The starting design is a 78-residue minibinder that lays its first and third helices against a GNAT family acetyltransferase from a Lachnospiraceae bacterium. All structures and binding effects described here come from computation, and none has been measured in a laboratory.

Target sequence: MIQTDMLHRPNLNYIKKERFTGSLNGLRYAIYKEVRDEEHTVLMACSYPEPFCFEKTPEEQKKYKEFEFSEEGLNEAINWLGSEE

Starting binder: GPDFPEFNFNFEGEDDPISALYNRFDALASLPKPLMRRGLRRLRRRARRYARKLPRREARRFRAVLRQESRRIRRLLQ

Here is the predicted structure of the unmutated complex.
């Protein structure tokens, strides 16, 4: 059963290849890799409202947070997204 | 255009099919409404076929996402 943990956690290998976007109860969210320089890569999480996709949603409506690009950082990102209202 | 933009409606070989399902719905939401309607029908058909191949617990989760995201797309089409 996935109700209490309805935020889908993409695996890290997926995020290495492309941005993940998901939905839960009116919350839209993205989790993606961002390269800051040759040796500094972070995991970005972004929450935003319905109804538009990530690209079409105005930037002023987006909330971002940066995490380590790691399994621990991904867990923290999911926790942060789950606390967003 | 005369060709429907190439969406990957195939889930075979996907190691994270739930993530792929979400992302394909997101890509679908960026299309003009006529294409969004056609894409929704195709994506649902392919996703339902794929879900029959999944173990019971995975299939339930996959279908739950399919229902959730389909409702979201239908609201956009109203």
């Amino acid at each position: 059963m996935i109700q209490t943990d309805m935020l889908h956690r993409p695996n890290l290998n997926y995020i290495k290849k492309e941005r993940f976007t998901g939905s839960l109860n009116g919350l839209r969210y993205a989790i993606y890799k961002e390269v800051r320089d040759e040796e500094h890569t972070v995991l970005m999480a972004c929450s935003y409202p319905e109804p538009f996709c990530f690209e079409k949603t105005p930037e002023e409506q987006k909330k971002y947070k940066e995490f380590e690009f790691s399994e621990e950082g991904l867990n923290e990102a999911i926790n942060w997204l789950g606390s967003e209202e | 255009g005369p060709d429907f933009p190439e969406f990957n409606f195939n889930f075979e070989g996907e190691d994270d099919p739930i993530s792929a399902l979400y992302n394909r719905f997101d890509a679908l939401a960026s299309l003009p409404k006529p294409l969004m309607r056609r894409g929704l029908r195709r994506l649902r058909r392919r996703a339902r076929r794929y879900a029959r191949k999944l173990p019971r617990r995975e299939a339930r989760r996959f279908r739950a996402v399919l229902r959730q995201e389909s409702r979201r797309i239908r609201r956009l089409l109203q």

Binder helix 1 runs along the target's F20–S23 strand. Its Y22 rests on target H8, F20, G22 and S23, its S19 and N23 make hydrogen bonds nearby, and its D26 forms a salt bridge with target R28. The binder's D16, in the preceding loop, reaches target N11 and Y14. From helix 3, R61 bonds to target H8, Q68 and E69 bond to target S23, and R75 pairs with target E50.

Each candidate is made from the current lead, the best design so far. Below, residues belong to the binder unless marked as the target's.

## Candidate 1: E69Y/L76E

Which is predicted to bind more tightly, the E69Y/L76E variant or the current lead? Neither; they look equivalent, so the lead stays. In helix 3, Y69 loses glutamate's hydrogen bond to target S23, and E76 gives up leucine's faint contact with target P51. The binder shifts, and new contacts, including S19 against target P10, may offset the losses.

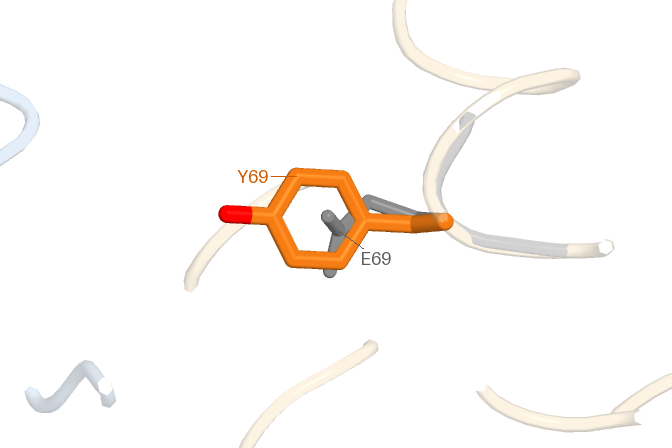
E69Y, with the old binder laid onto the new pose and no target residue near enough to draw; close-ups show old side chains in gray, new ones in orange and target residues in blue. Each close-up shows one of several predicted models, with close polar atoms joined by dashes; the description keeps to bonds found in a majority of the models.

## Candidate 2: R61K

Does R61K leave predicted binding intact? Yes, essentially untouched, and the lead is unchanged. Lysine keeps the positive charge but only grazes target H8, where the longer arginine makes a hydrogen bond. That bond appears dispensable.

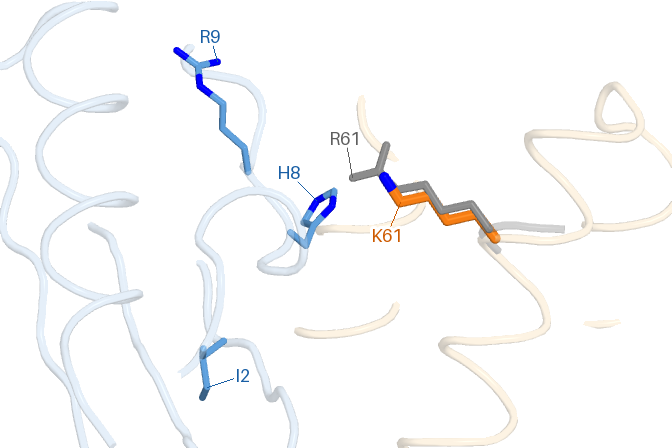
R61K beside target I2, H8 and R9.

## Candidate 3: Y22F/E69K

Does Y22F/E69K reduce the binder's modelled hold on the target? Yes, greatly, and the pair is dropped. No reliable pose emerges. F22 lacks the hydroxyl that can bond to the backbone of target S23, while K69 puts a positive charge near target R28. Repulsion is plausible, but the two mutations are not separated here.

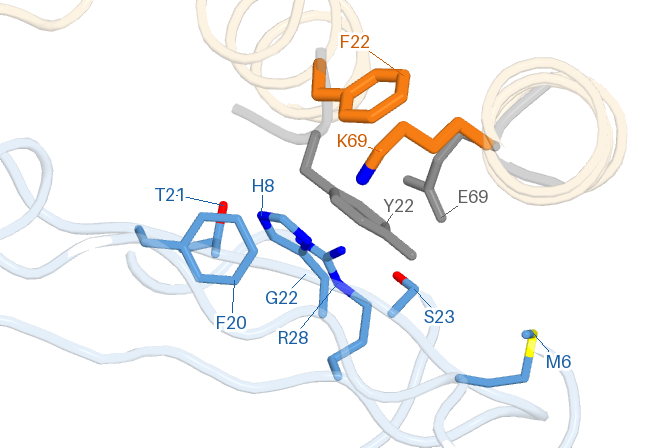
Y22F/E69K laid onto the earlier pose, near target H8, F20, S23 and R28.

## Candidate 4: E14D/S30L

Is E14D/S30L expected to give the target a stronger partner? No, an equivalent one, so it is not kept. Loop position 14 only brushes target Y14 with either acid. In helix 1, L30 replaces a backbone hydrogen bond to target K56 with packing against target C53, E55 and K56. This largely charged patch may offer little reward for a hydrophobic side chain.

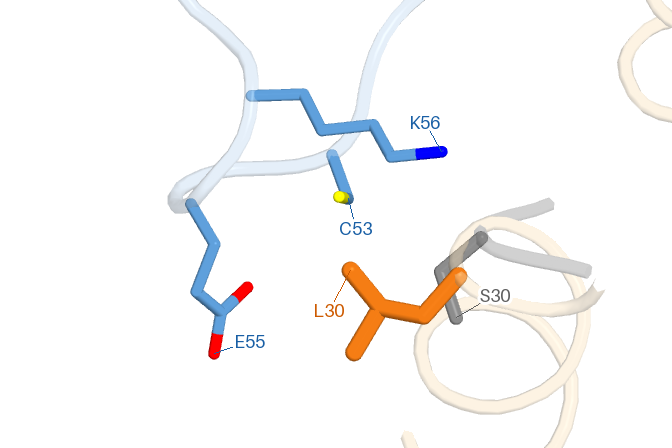
S30L beside target C53, E55 and K56.

## Candidate 5: D16N

Between D16N and the current lead, which has the tighter computed binding? The lead does. Aspartate bonds to the backbone of target N11 and sits against target N11 and Y14, whereas asparagine makes only glancing contacts. A carboxylate accepts hydrogen bonds more strongly than an amide, which may matter in this arrangement of the loop.

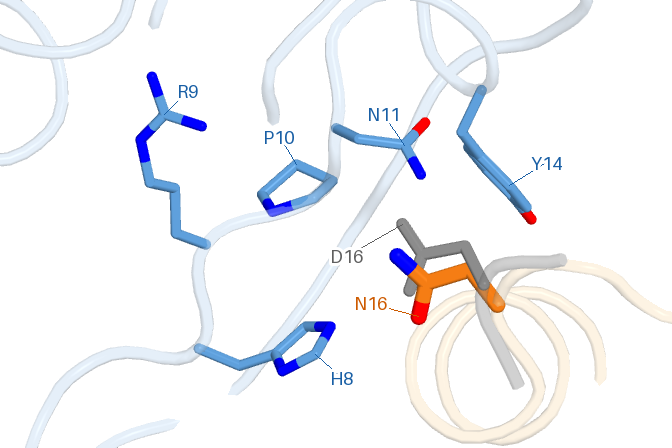
D16N beside target H8, P10, N11 and Y14.

## Candidate 6: I18E/A64V

Does predicted binding survive I18E/A64V? Yes, at about the same level, and the lead stands. In helix 1, E18 still lies against target H8 and adds a hydrogen bond to it, but S19 loses its backbone bond to the same histidine, perhaps an even trade. Position 64 in helix 3 has no lasting target contact before or after.

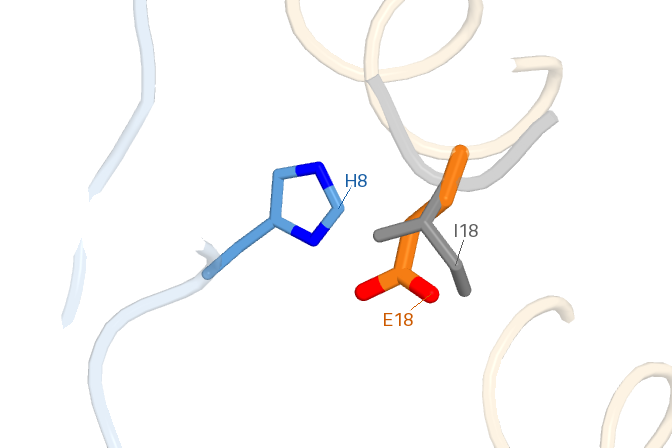
I18E beside target H8.

## Candidate 7: I18S/Y22H

Does I18S/Y22H loosen the predicted hold? Yes, the hold is reduced, and the pair is discarded. Both original residues lie against target H8, and Y22 also covers the neighboring strand. Smaller, polar replacements probably supply less packing surface, though the pose is too uncertain to show which matters more.

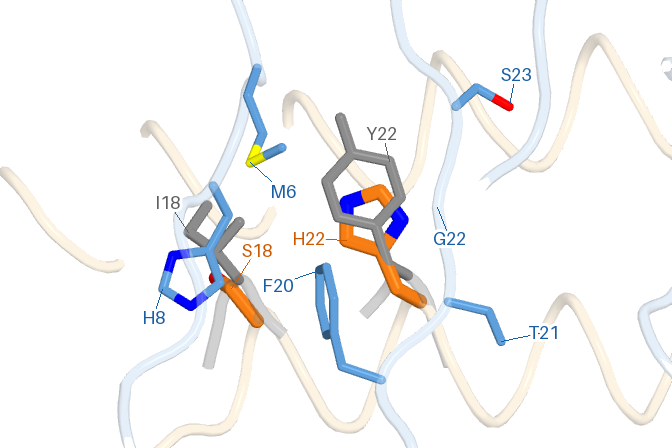
Y22H/I18S near target H8, F20, G22 and S23.

## Candidate 8: D16N/Y22S

Does D16N/Y22S make a stronger partner in the model? No, a far weaker one without a dependable pose, so the lead remains. D16N is already unfavorable alone. The larger drop here suggests an added cost from removing the ring that covers target F20 and G22.

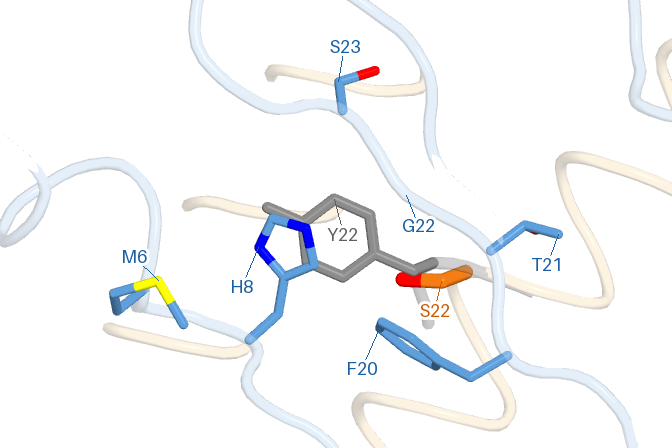
Y22S near target H8, F20, G22 and S23.

## Candidate 9: R72N

Which is expected to bind more tightly, R72N or the current lead? They look equivalent, and arginine stays. The helix 3 mutation removes a positive charge close to target R28 and adds a hydrogen bond to target S23. Meanwhile S19 and N23 lose some contacts, which may cancel any benefit.

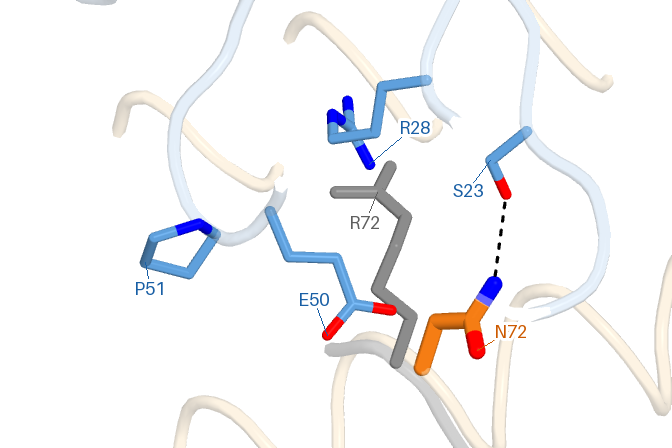
R72N beside target S23, R28, E50 and P51.

## Candidate 10: R61F/L76I

Is computed binding preserved with R61F/L76I? Yes, essentially unchanged, so neither mutation is adopted. F61 trades the hydrogen bond to target H8 for contact with target Q3, and I76 settles against the nonpolar target P51 and F52. N23 loses its bonds to the target backbone, so the added packing may merely compensate.

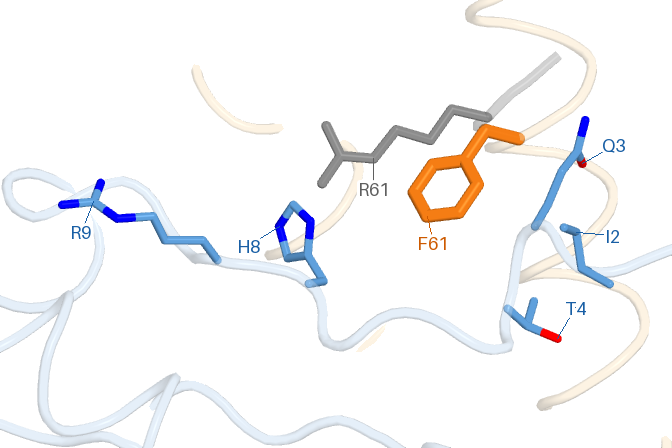
R61F near target Q3, T4 and H8.

## Candidate 11: Y22F/L76W

Does Y22F/L76W weaken the modelled grip? No, the grip is unaffected, and the lead carries on. F22 gives up contact with target S23 but still covers target H8, F20 and G22, while W76 leans on target P51. The tyrosine hydroxyl seems unnecessary, which points toward E69K as the main problem in candidate 3.

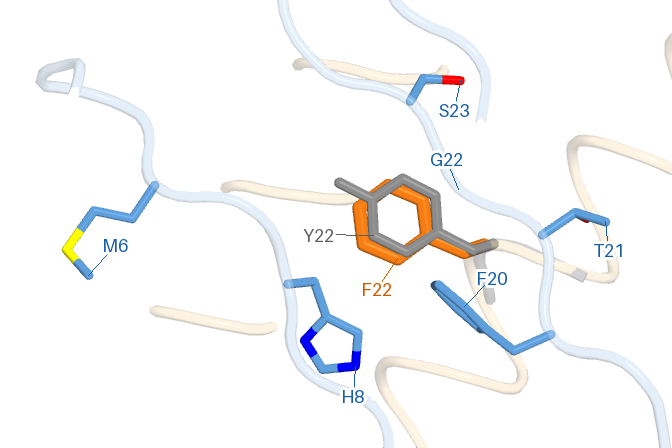
Y22F beside target H8, F20, G22 and S23.

## Candidate 12: D26E/S30A

Does D26E/S30A give the target a stronger predicted partner? Yes, and it becomes the current lead. In helix 1, E26 keeps the salt bridge to target R28 and the packing on target T21 and C53. It exchanges a hydrogen bond to target T21 for one to the backbone of target F54, and no longer crowds the negative target E55. A30 only skims target C53 and K56, while E69 gains a salt bridge to target R28. Glutamate's extra reach is a plausible cause, but neither mutation is tested alone.

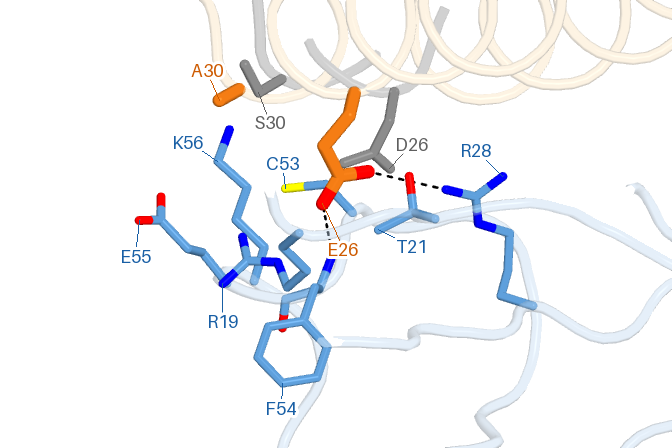
D26E/S30A near target T21, R28, C53, F54, E55 and K56.

## Candidate 13: Y22R/R72Q

Compare Y22R/R72Q with the current lead: which is predicted to bind more tightly? The lead, by a wide margin, and the variant finds no reliable pose. Flexible, charged arginine replaces a flat ring lying on target F20, T21 and G22. Glutamine replaces R72, which in this lead lies against target R28, E50 and P51. Earlier results cast more suspicion on position 22, although both could contribute.

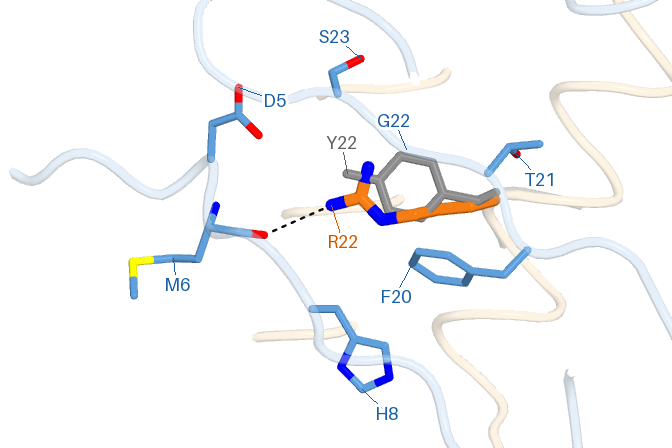
Y22R near target H8, F20, T21 and G22.

## Candidate 14: Y22F

Does Y22F alone leave predicted binding intact? Yes, and it improves it, making this the current lead. Tyrosine here covers target F20, T21 and G22, and phenylalanine extends that contact to target H8 and S23. Without a hydroxyl to accommodate, the ring may seat more fully over the glycine, which has no side chain in the way. Candidate 11 shows no such gain, so the benefit may depend on the accompanying residues.

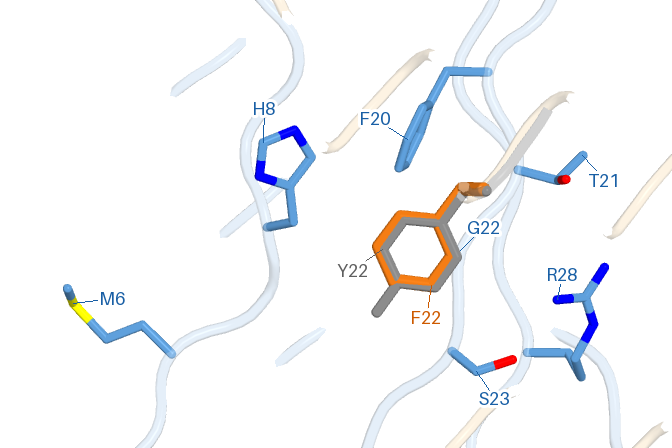
Y22F beside target H8, F20, T21, G22 and S23.

## Candidate 15: F22Y/Q68K

Does F22Y/Q68K reduce the computed hold? Yes, it does, so F22 and Q68 stay. Tyrosine bonds to the backbone of target S23 but loses packing on target H8 and S23. In helix 3, K68 keeps a bond to that backbone and adds a salt bridge to target D5. Undoing the previous gain probably explains the decline, and the new polar contacts do not make up for it.

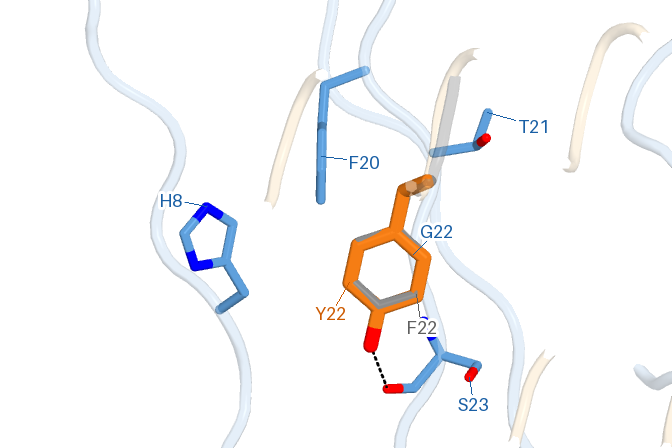
F22Y beside target H8, F20, G22 and S23.

## Candidate 16: D16Q

Is D16Q expected to make a stronger partner? No, a much weaker one, and it is set aside. Aspartate in this lead bonds to target H8 and the backbone of target N11. Glutamine makes neither bond, and F22 also loses contact with target F20. As with D16N, an amide seems unable to take over the acid's anchoring role.

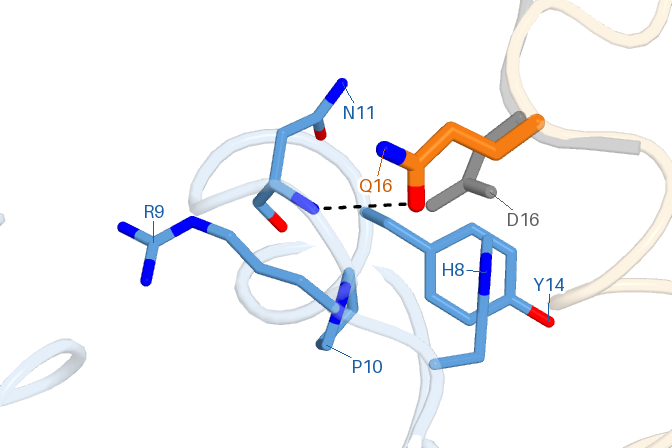
D16Q near target H8, R9, N11 and Y14.

## Candidate 17: E69L

Which binds more tightly in the model, E69L or the current lead? The lead, by far. Leucine cannot keep glutamate's hydrogen bond to target S23 or its salt bridge to target R28. The binder shifts, and F22 comes off target T21 and G22. E69 thus seems to steady this pose. Its loss is tolerated in candidate 1, perhaps because the starting design lacks that salt bridge.

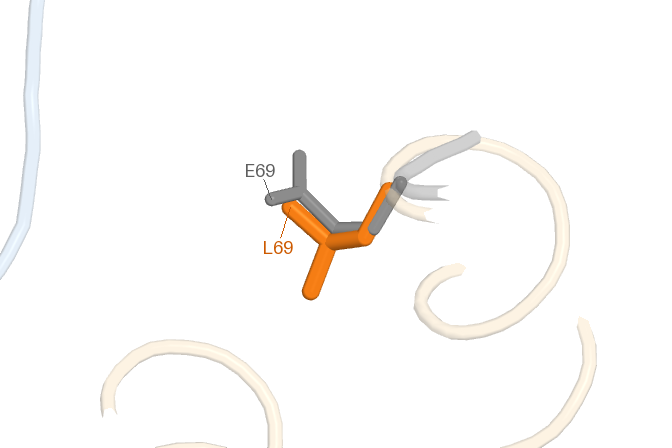
E69L, with the old binder laid onto the new pose and no target residue near enough to draw.

## Candidate 18: D16H/S19E

Does predicted binding hold up under D16H/S19E? Yes, and it improves, so this becomes the current lead. H16 rests against target N11 and Y14 without aspartate's hydrogen bonds. In helix 1, E19 keeps serine's bond to target H8, adds packing on target H8 and P10, and reaches the backbone of target N11. The acid's anchoring role appears to pass from position 16 to 19, though the gain belongs to the pair.

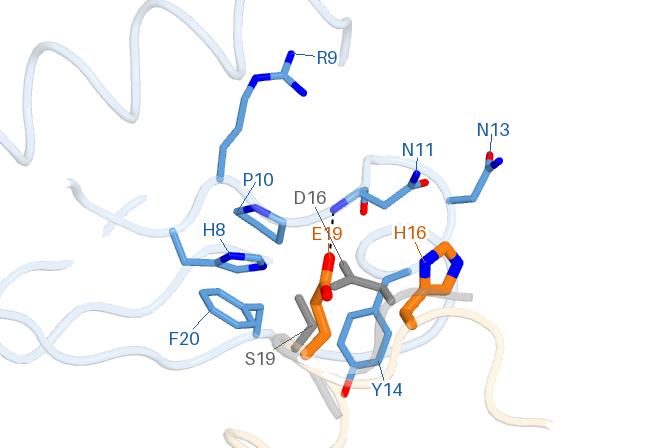
S19E/D16H near target H8, P10, N11, Y14 and F20.

## Candidate 19: H16Q/A30S

Does H16Q/A30S lessen the predicted hold? No, it is unaffected, and the lead is retained. Q16 lies against target N11 and Y14 as histidine does, and either residue at position 30 bonds to target K56 through its backbone. Glutamine at 16, so costly in candidate 16, is now tolerated, which supports the idea that E19 supplies the anchor.

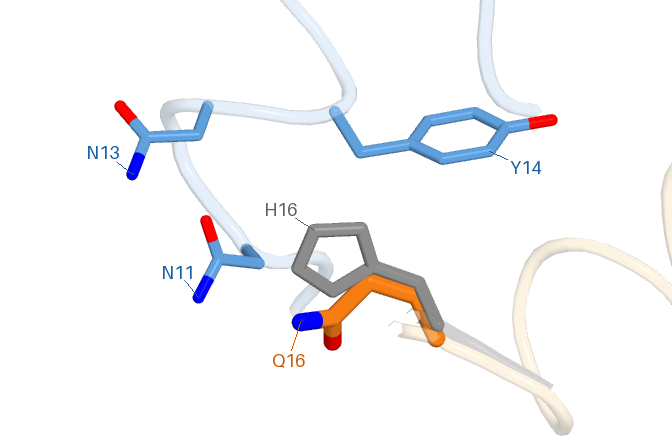
H16Q beside target N11, N13 and Y14.

The best design overall is candidate 18, carrying D16H/S19E/Y22F/D26E/S30A. It is predicted to bind far better than the starting design, with a confidently modelled interface.

Final binder: GPDFPEFNFNFEGEDHPIEALFNRFEALAALPKPLMRRGLRRLRRRARRYARKLPRREARRFRAVLRQESRRIRRLLQ

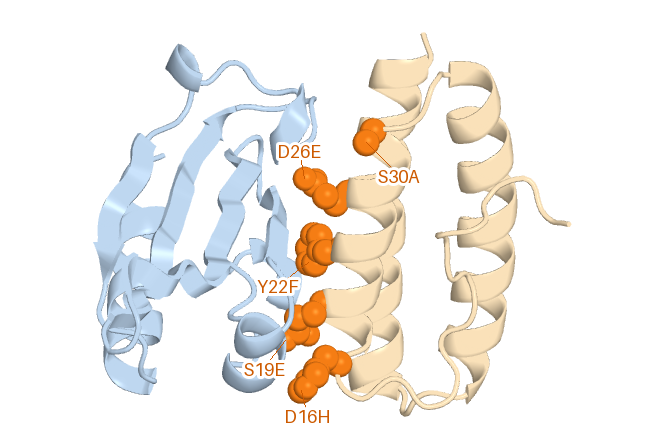
The final complex, with the target pale blue, the binder pale orange and side chains that differ from the start as orange spheres.

The predictions favor an aromatic ring at binder position 22, lying across target H8 and F20–S23, with phenylalanine preferred once E26 and A30 are present. Every candidate with histidine, serine or arginine there fares worse, though each has a second mutation.

Around that ring, the predictions favor well-placed acids. One should reach target H8 and the backbone of target N11, from position 16 or, as in the best design, from 19. Avoid swapping D16 for an amide unless E19 is present. Glutamates at 26 and 69 pair with target R28, with E26 also reaching target T21 and F54, and E69 bonding to target S23. Leucine at 69 is strongly disfavored, and lysine is suspect.

N23 and R75 make polar contacts in the best design but are never varied. Positions 30, 61 and 76 appear tolerant, and extra hydrophobic contact there brings no predicted gain in the combinations tried.